User: A lysine on this target, a DUF302 domain-containing protein, sits beside a hydrophobic patch. How does my minibinder meet it?

Target: MFRALVATAAMIIMTVANQAAHAESPDLIVKESAVDFATTVRHLQAEIEKRGAKIVAIVDHAAAANASGFKLRPTTVLIFGNPILGTPLMEGRQTAGLDLPLRVLVWQDASNKVQIGYWPPSRIADTHGIENKRDIMDKMTTALNAITDAAAKR

Starting binder: MTFEEQLEEILAEMSEEMAEKFLEYLEEREELFIAAVNFLDDGDDREENMQFVLQLMADIFRIEYNQ

Predicted complex (target, then binder):
């Protein structure tokens, strides 16, 4: 029983690794940072706060994993928003609350490069079937691009 | 169009009672309005972003007022 379970788990792990190598999403916006992980997170947080946005949560996945005895390279998500922008989207489709407030992920990859990633707002609209909100999506896209560019700079 | 002209147009579409409540609604949410404008600001077109946020608030208010 135990050996069969371990063999099954190993096959699942290989399948997942192959899918991860193949399934890198072209929709995810990813930028390489010119500074280290800690500086990138500080820059991102500072830029969000400079714009008056509220940081609702910071989720340090690596700290949680490491506290449990697992190893995970630095991986942190910042969750932030403004209800004036989010409310019209959720009025149209309340399921958008699964993807709002906005989220930006910072991680250190296997090559020790620091990456910043987020879903484009248009993908959130498409996923939830939100219509007639392109102006909000464009404004949010421009803001996220500016915030993450600033976070990625020396 | 200026922010003031847009506000006047929005108020003109409302009854006197509704317009008074909308102005109170905006005043109560001034800090949130400024934060939204600042979030969208990329160094240009602050007045355009103010107009955009005002229209969003007007749209939200109309839905709430009619409930």
């Amino acid at each position: 029983m135990f050996r069969a379970l371990v063999a099954t788990a190993a096959m699942i792990i290989m399948t997942v690794a192959n899918q991860a190598a193949h399934a890198e999403s072209p929709d995810l916006i990813v930028k390489e940072s010119a500074v280290d992980f800690a500086t990138t997170v500080r820059h991102l947080q500072a830029e969000i706060e400079k714009r008056g946005a509220k940081i609702v949560a910071i989720v340090d996945h690596a700290a949680a994993a490491n506290a449990s005895g697992f190893k995970l390279r630095p991986t942190t998500v910042l969750i932030f928003g403004n209800p004036i922008l989010g409310t019209p989207l959720m009025e149209g489709r309340q399921t958008a609350g699964l993807d709002l407030p906005l989220r930006v992920l910072v991680w250190q990859d296997a090559s020790n490069k620091v990456q910043i990633g987020y879903w484009p707002p248009s993908r959130i609209a498409d996923t939830h079937g939100i219509e007639n909100k392109r102006d909000i999506m464009d404004k949010m896209t421009t803001a996220l691009n500016a915030i993450t560019d600033a976070a990625a700079k020396r | 169009m200026t922010f003031e002209e847009q506000l006047e147009e929005i108020l003109a579409e409302m009854s006197e009672e509704m317009a008074e409540k909308f102005l109170e609604y905006l005043e109560e949410r001034e800090e949130l309005f400024i934060a939204a404008v600042n979030f969208l600001d990329d160094g240009d077109d602050r007045e355009e972003n103010m107009q955009f946020v005002l229209q969003l608030m007007a749209d939200i208010f109309r839905i709430e007022y009619n409930q």

Advisor: All structures and binding effects here are computed, not measured. That lysine, Lys139, forms a salt bridge with binder Glu48 and a hydrogen bond with binder Asn49. The binder's second helix sets Phe39 among target residues including Phe80, Leu85 and Leu102, while its third helix covers target Ile84, Pro88 and Ile136.

User: What does A35Q/F52D/V53Q do to target engagement?

Advisor: Predicted engagement is much weaker. Binder Ala35 originally touches target Gly52, while binder Phe52 and Val53 cover target Ile136 and Ile84. The mutant has no reliable pose, perhaps because polar replacements suit those isoleucines poorly.

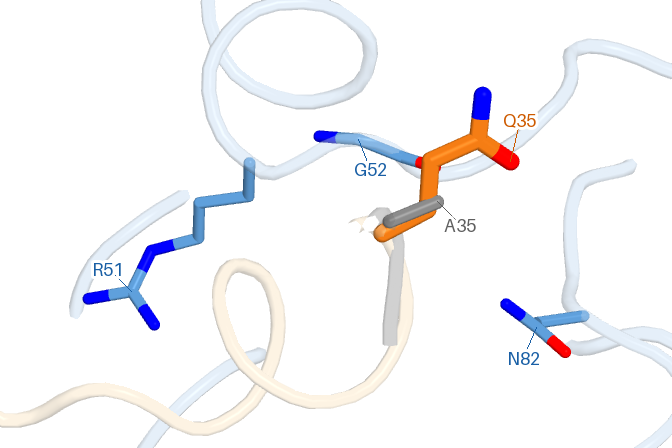
A35Q is shown with the old side chain gray, the new one orange, and target Arg51, Gly52 and Asn82 blue. Only one of the repeated predictions is pictured each time, with dashes for its possible hydrogen bonds; only those that persist from model to model count as bonds in the text.

User: Does L23E/D42T/D59S lose affinity?

Advisor: No, it gains predicted affinity and becomes the running best. In the binder's loop, Thr42 rests against target Thr142, which aspartate only grazed, and binder Leu56 gains target Leu85. The other swaps make no lasting contact, though they may contribute.

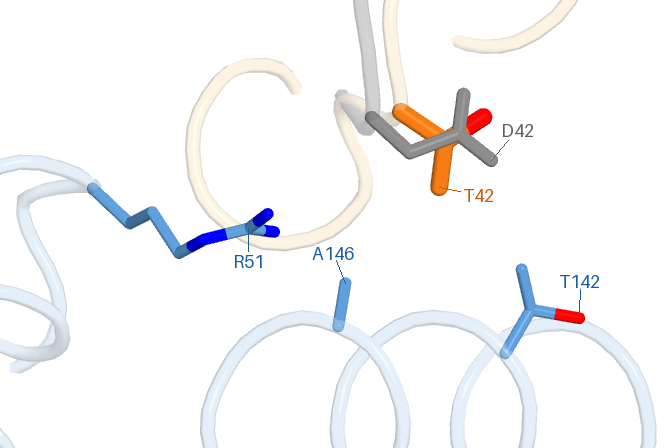
D42T is shown with target Arg51, Thr142 and Ala146.

User: With T42M/F52L, is the complex more or less stable?

Advisor: About equally stable in the model, so neither swap is kept. Binder Met42 adds target Ala146, and binder Leu52 keeps phenylalanine's partners. Binder Leu40 gains target Ile136 and Met140, but reduced coverage of target Ile84 may offset that.

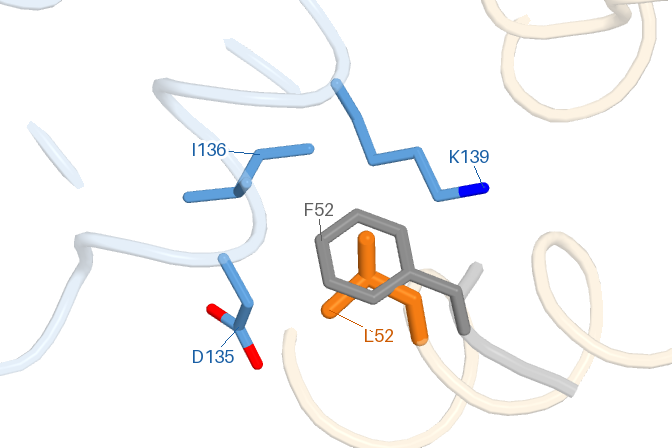
F52L is shown with target Asp135, Ile136 and Lys139.

User: Does L40E/I60R reduce binding?

Advisor: Yes, predicted binding falls sharply, and no dependable pose emerges. Binder Leu40 normally meets target Leu85 and Lys139, and binder Ile60 meets target Thr87 and Pro88. Burying charges there is probably costly, though either swap could be responsible.

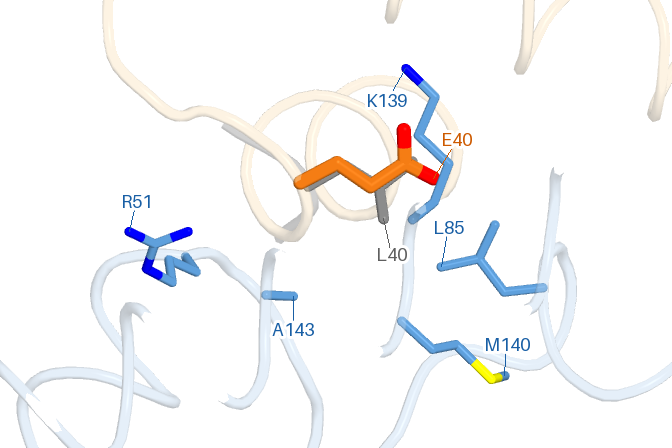
L40E is shown with target Arg51, Leu85, Lys139, Met140 and Ala143.

User: Is binding enhanced by F52V/I63Y?

Advisor: Yes, predicted binding improves, making this the running best. On the binder's third helix, Val52 gives up target Asp135, while Tyr63 settles against target Glu91. Binder Leu40 gains target Ile136 and Met140, and binder Asp45 forms a salt bridge with target Lys139. The smaller valine may make room for these contacts.

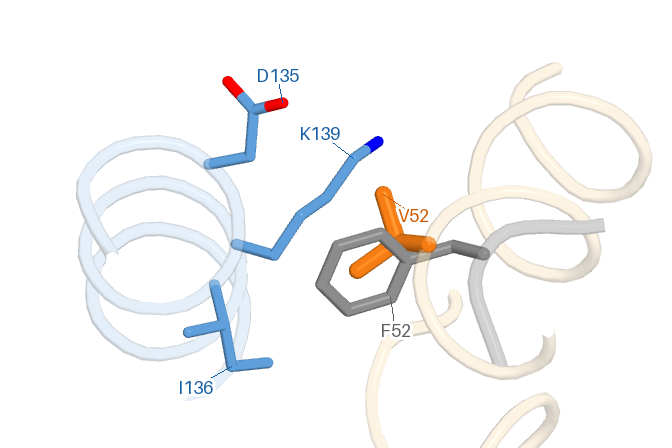
F52V is shown with target Asp135, Ile136 and Lys139.

User: Does D45N/Y63I make a stronger or weaker binder?

Advisor: Much weaker, by prediction. Neutral Asn45 in the binder's loop loses the salt bridge to target Lys139. Binder Ile63 still touches target Glu91, but binder Val53 and Leu56 come off target Ile84, so both charge pairing and packing may matter.

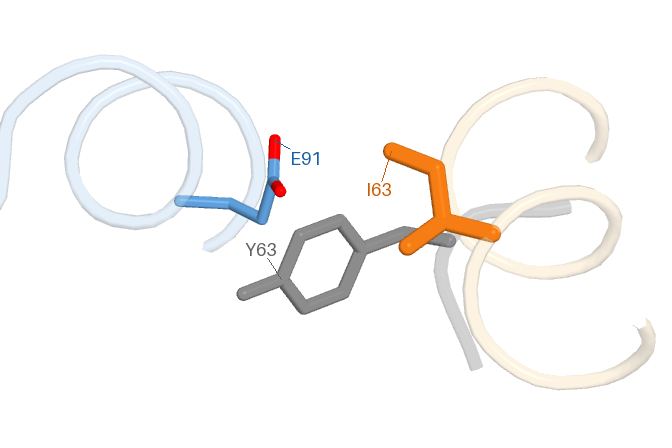
Y63I is shown with target Glu91.

User: What do you predict for engagement with D41Q/V52Y?

Advisor: Weaker engagement is expected. Binder Gln41 preserves the backbone hydrogen bond to target Arg51, and binder Tyr52 adds hydrogen bonds to target Asp135 and the Ile136 backbone. However, the binder loses its Asp45 salt bridge and Leu40's added contacts, suggesting that the ring costs its neighbours more than it contributes.

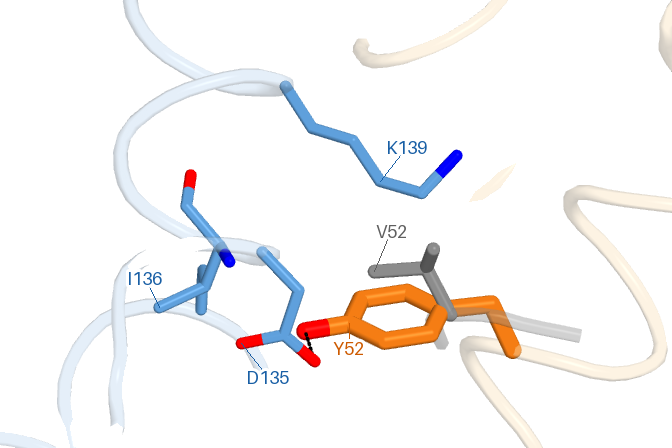
V52Y is shown with target Asp135, Ile136 and Lys139.

User: Does the A35S/L40V/I60K mutant lose affinity?

Advisor: Yes, the computed loss is large. Binder Ser35 gains a hydrogen bond to target Asn82, but the shorter binder Val40 misses target Leu85 and Ile136, and binder Lys60 leaves target Ile84 and Pro88. The new bond apparently cannot replace that hydrophobic packing.

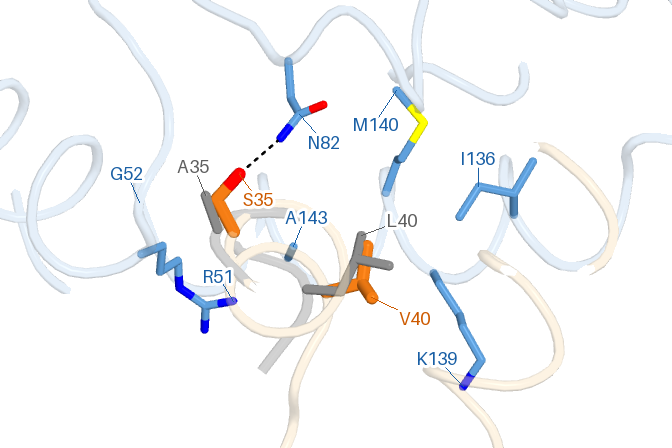
L40V and A35S are shown with target Arg51, Gly52, Asn82, Ile136, Lys139, Met140 and Ala143.

User: Would M50Q/Y63I make the complex more or less stable?

Advisor: Less stable, as modelled. Binder position 50 has no persistent contact either way. Binder Ile63 retains target Glu91, but packing on target Ile84 thins, as with D45N/Y63I. This recurrence suggests that tyrosine helps seat the helix, and the larger earlier loss hints that binder Asp45 matters too.

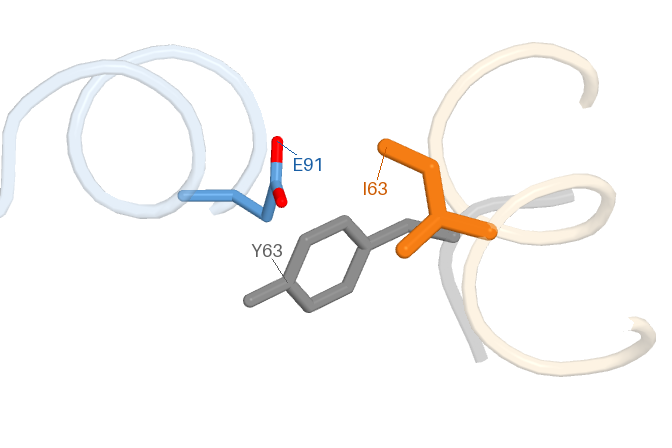
Y63I is shown beside target Glu91.

User: Does N38F/L40I/V53L reduce binding?

Advisor: Yes, greatly, according to the prediction. In the running best, binder Asn38 meets target Arg51, binder Leu40 lies between target Leu85 and Met140, and binder Val53 meets target Ile84. The mutant cannot be placed reliably, leaving the cause unclear, but hydrophobic replacements alone evidently do not ensure a fit.

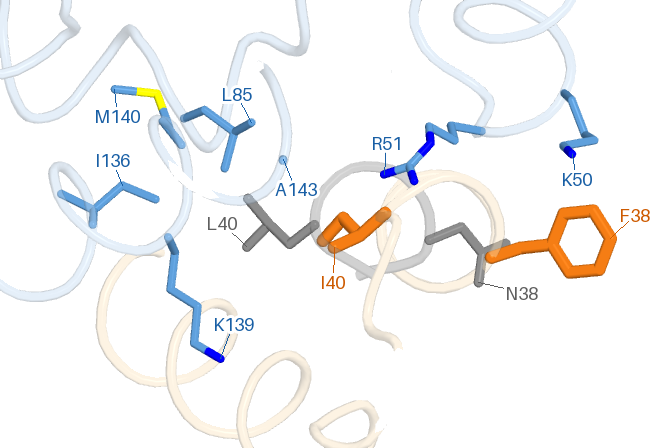
L40I and N38F are laid onto the earlier pose beside target Lys50, Arg51, Leu85, Ile136, Lys139, Met140 and Ala143.

User: Does V52F/I60Q/Y63L enhance binding?

Advisor: No, modelled binding diminishes. Binder Phe52 regains target Asp135, but as with tyrosine there, the binder's Asp45 bridge and added Leu40 contacts disappear. Binder Gln60 loses target Ile84 and Pro88, and binder Leu63 only brushes target Glu91. Any of these could contribute.

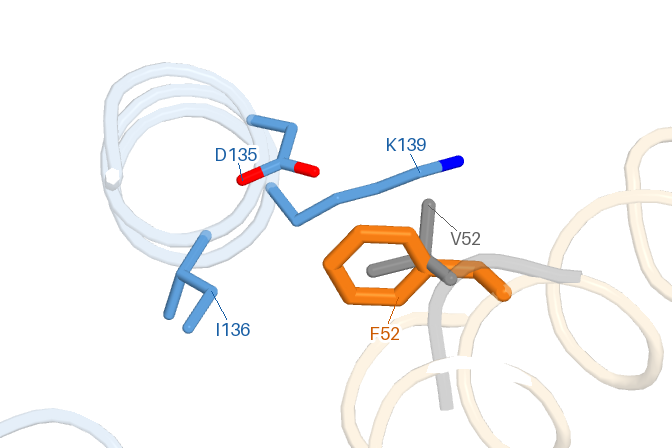
V52F is shown with target Asp135, Ile136 and Lys139.

User: Would you call N49Y/M57W stronger or weaker?

Advisor: Far weaker in the prediction, with no trustworthy pose. Binder Asn49 ordinarily hydrogen-bonds to target Lys139, and binder Met57 lies against target Ile84. Large rings at these third-helix positions may crowd the interface.

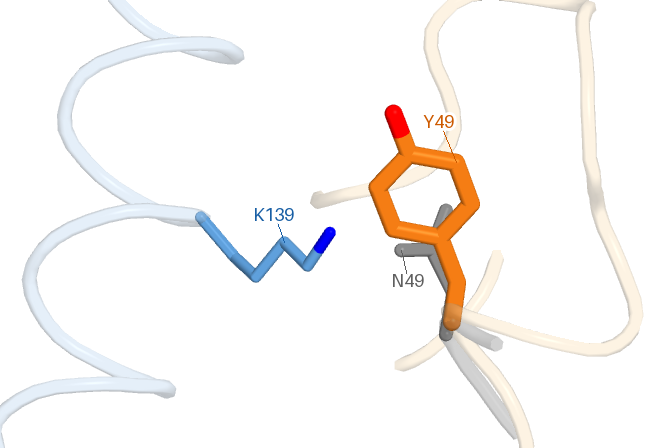
N49Y is shown with target Lys139.

User: How does L56M/I60L affect engagement?

Advisor: Computed engagement weakens. Binder Leu60 keeps isoleucine's partners, whereas binder Met56 holds target Pro88 and Ile136 but loses target Ile84 and Leu85. Branched leucine may fill that space better than flexible methionine, though neither swap is tested alone.

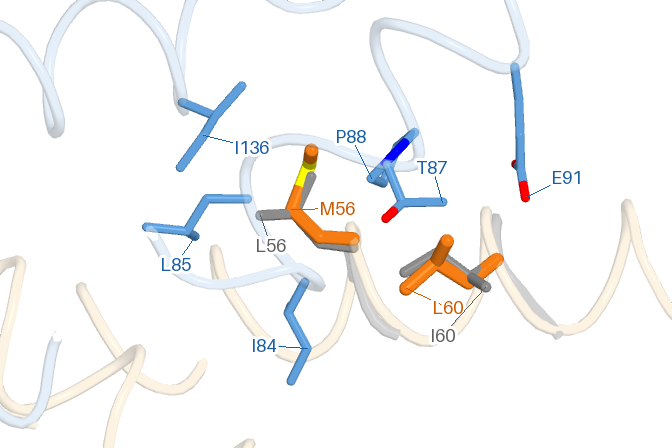
L56M and I60L are shown with target Ile84, Leu85, Thr87, Pro88, Glu91 and Ile136.

User: Is affinity lost with F39Q/M57H/I60V?

Advisor: Yes, predicted affinity drops steeply, and the pose becomes uncertain. Glutamine probably cannot fill the hydrophobic pocket that binder Phe39 occupies. The other swaps alter side chains covering target Ile84, so they may share the blame.

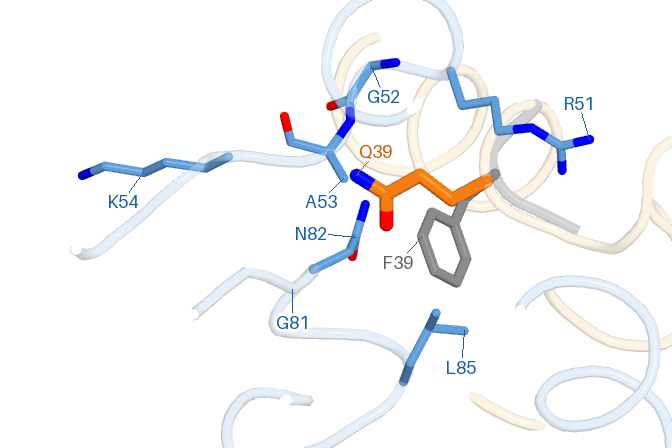
F39Q is laid onto the earlier pose beside target Arg51, Gly52, Ala53, Lys54, Gly81, Asn82 and Leu85.

User: With Y25F/M57S, is the complex more or less stable?

Advisor: More stable by prediction, and it becomes the running best. Binder position 25 makes no regular target contact before or after, and binder Ser57 only skims target Ile84, where methionine rested. Binder Ala36 shifts from target Ile84 to Leu85. These contacts do not readily explain the gain.

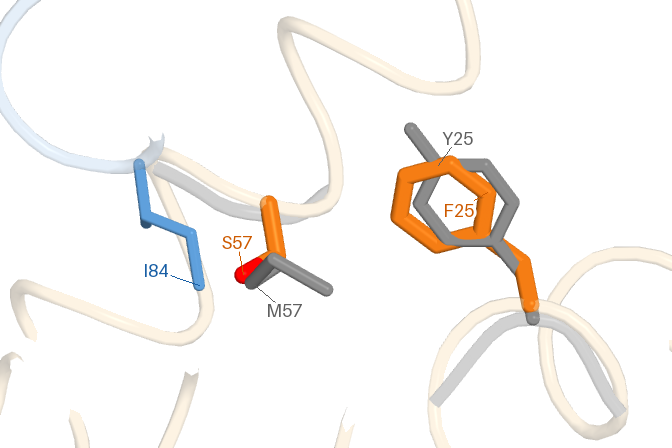
M57S and Y25F are shown with target Ile84.

User: Does A35G/E48S reduce binding?

Advisor: No, predicted binding holds, and the running best stays unchanged. Binder Gly35 loosens its contact with target Gly52. Binder Ser48 hydrogen-bonds to target Lys139, perhaps compensating in part for the lost salt bridges from binder Glu48 and Asp45.

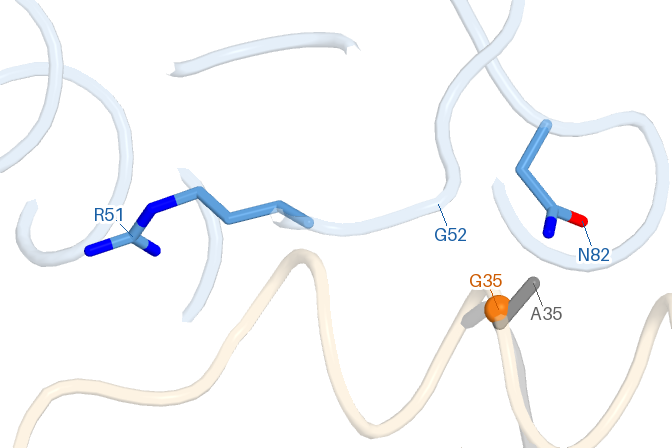
A35G is shown with target Arg51, Gly52 and Asn82.

User: Which design is best overall?

Advisor: The one carrying L23E/Y25F/D42T/F52V/M57S/D59S/I63Y, which has a confidently modelled interface and is predicted to bind far better than the start.

Its sequence: MTFEEQLEEILAEMSEEMAEKFEEFLEEREELFIAAVNFLDTGDDREENMQVVLQLSASIFRYEYNQ

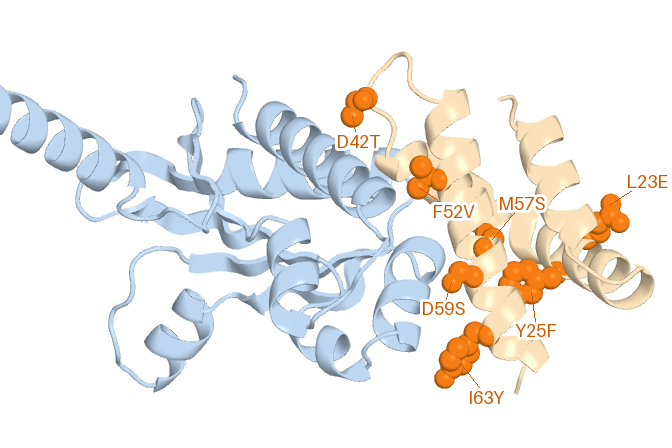
The final complex shows the target pale blue, the binder pale orange, and side chains differing from the start as orange spheres.

User: What does this target want from a binder?

Advisor: The predictions favor a closely fitted hydrophobic centre. Binder Phe39 supplies an aromatic ring against target Phe80 and Leu102, binder Leu40 and Leu56 cover target Leu85 and Ile136, and binder Ile60 covers target Ile84 and Pro88.

Around that centre, they favor the binder's small Val52, its Thr42 against target Thr142, and its Tyr63 against target Glu91. Target Lys139 suits acidic or hydrogen-bonding partners at binder positions 45, 48 and 49, though the salt bridges are not always required.

They argue against polar or charged side chains at binder positions 39, 40 and 60, rings at 52, and trading hydrophobic packing for extra hydrogen bonds. Because every mutant combines swaps, each single-position preference remains an inference.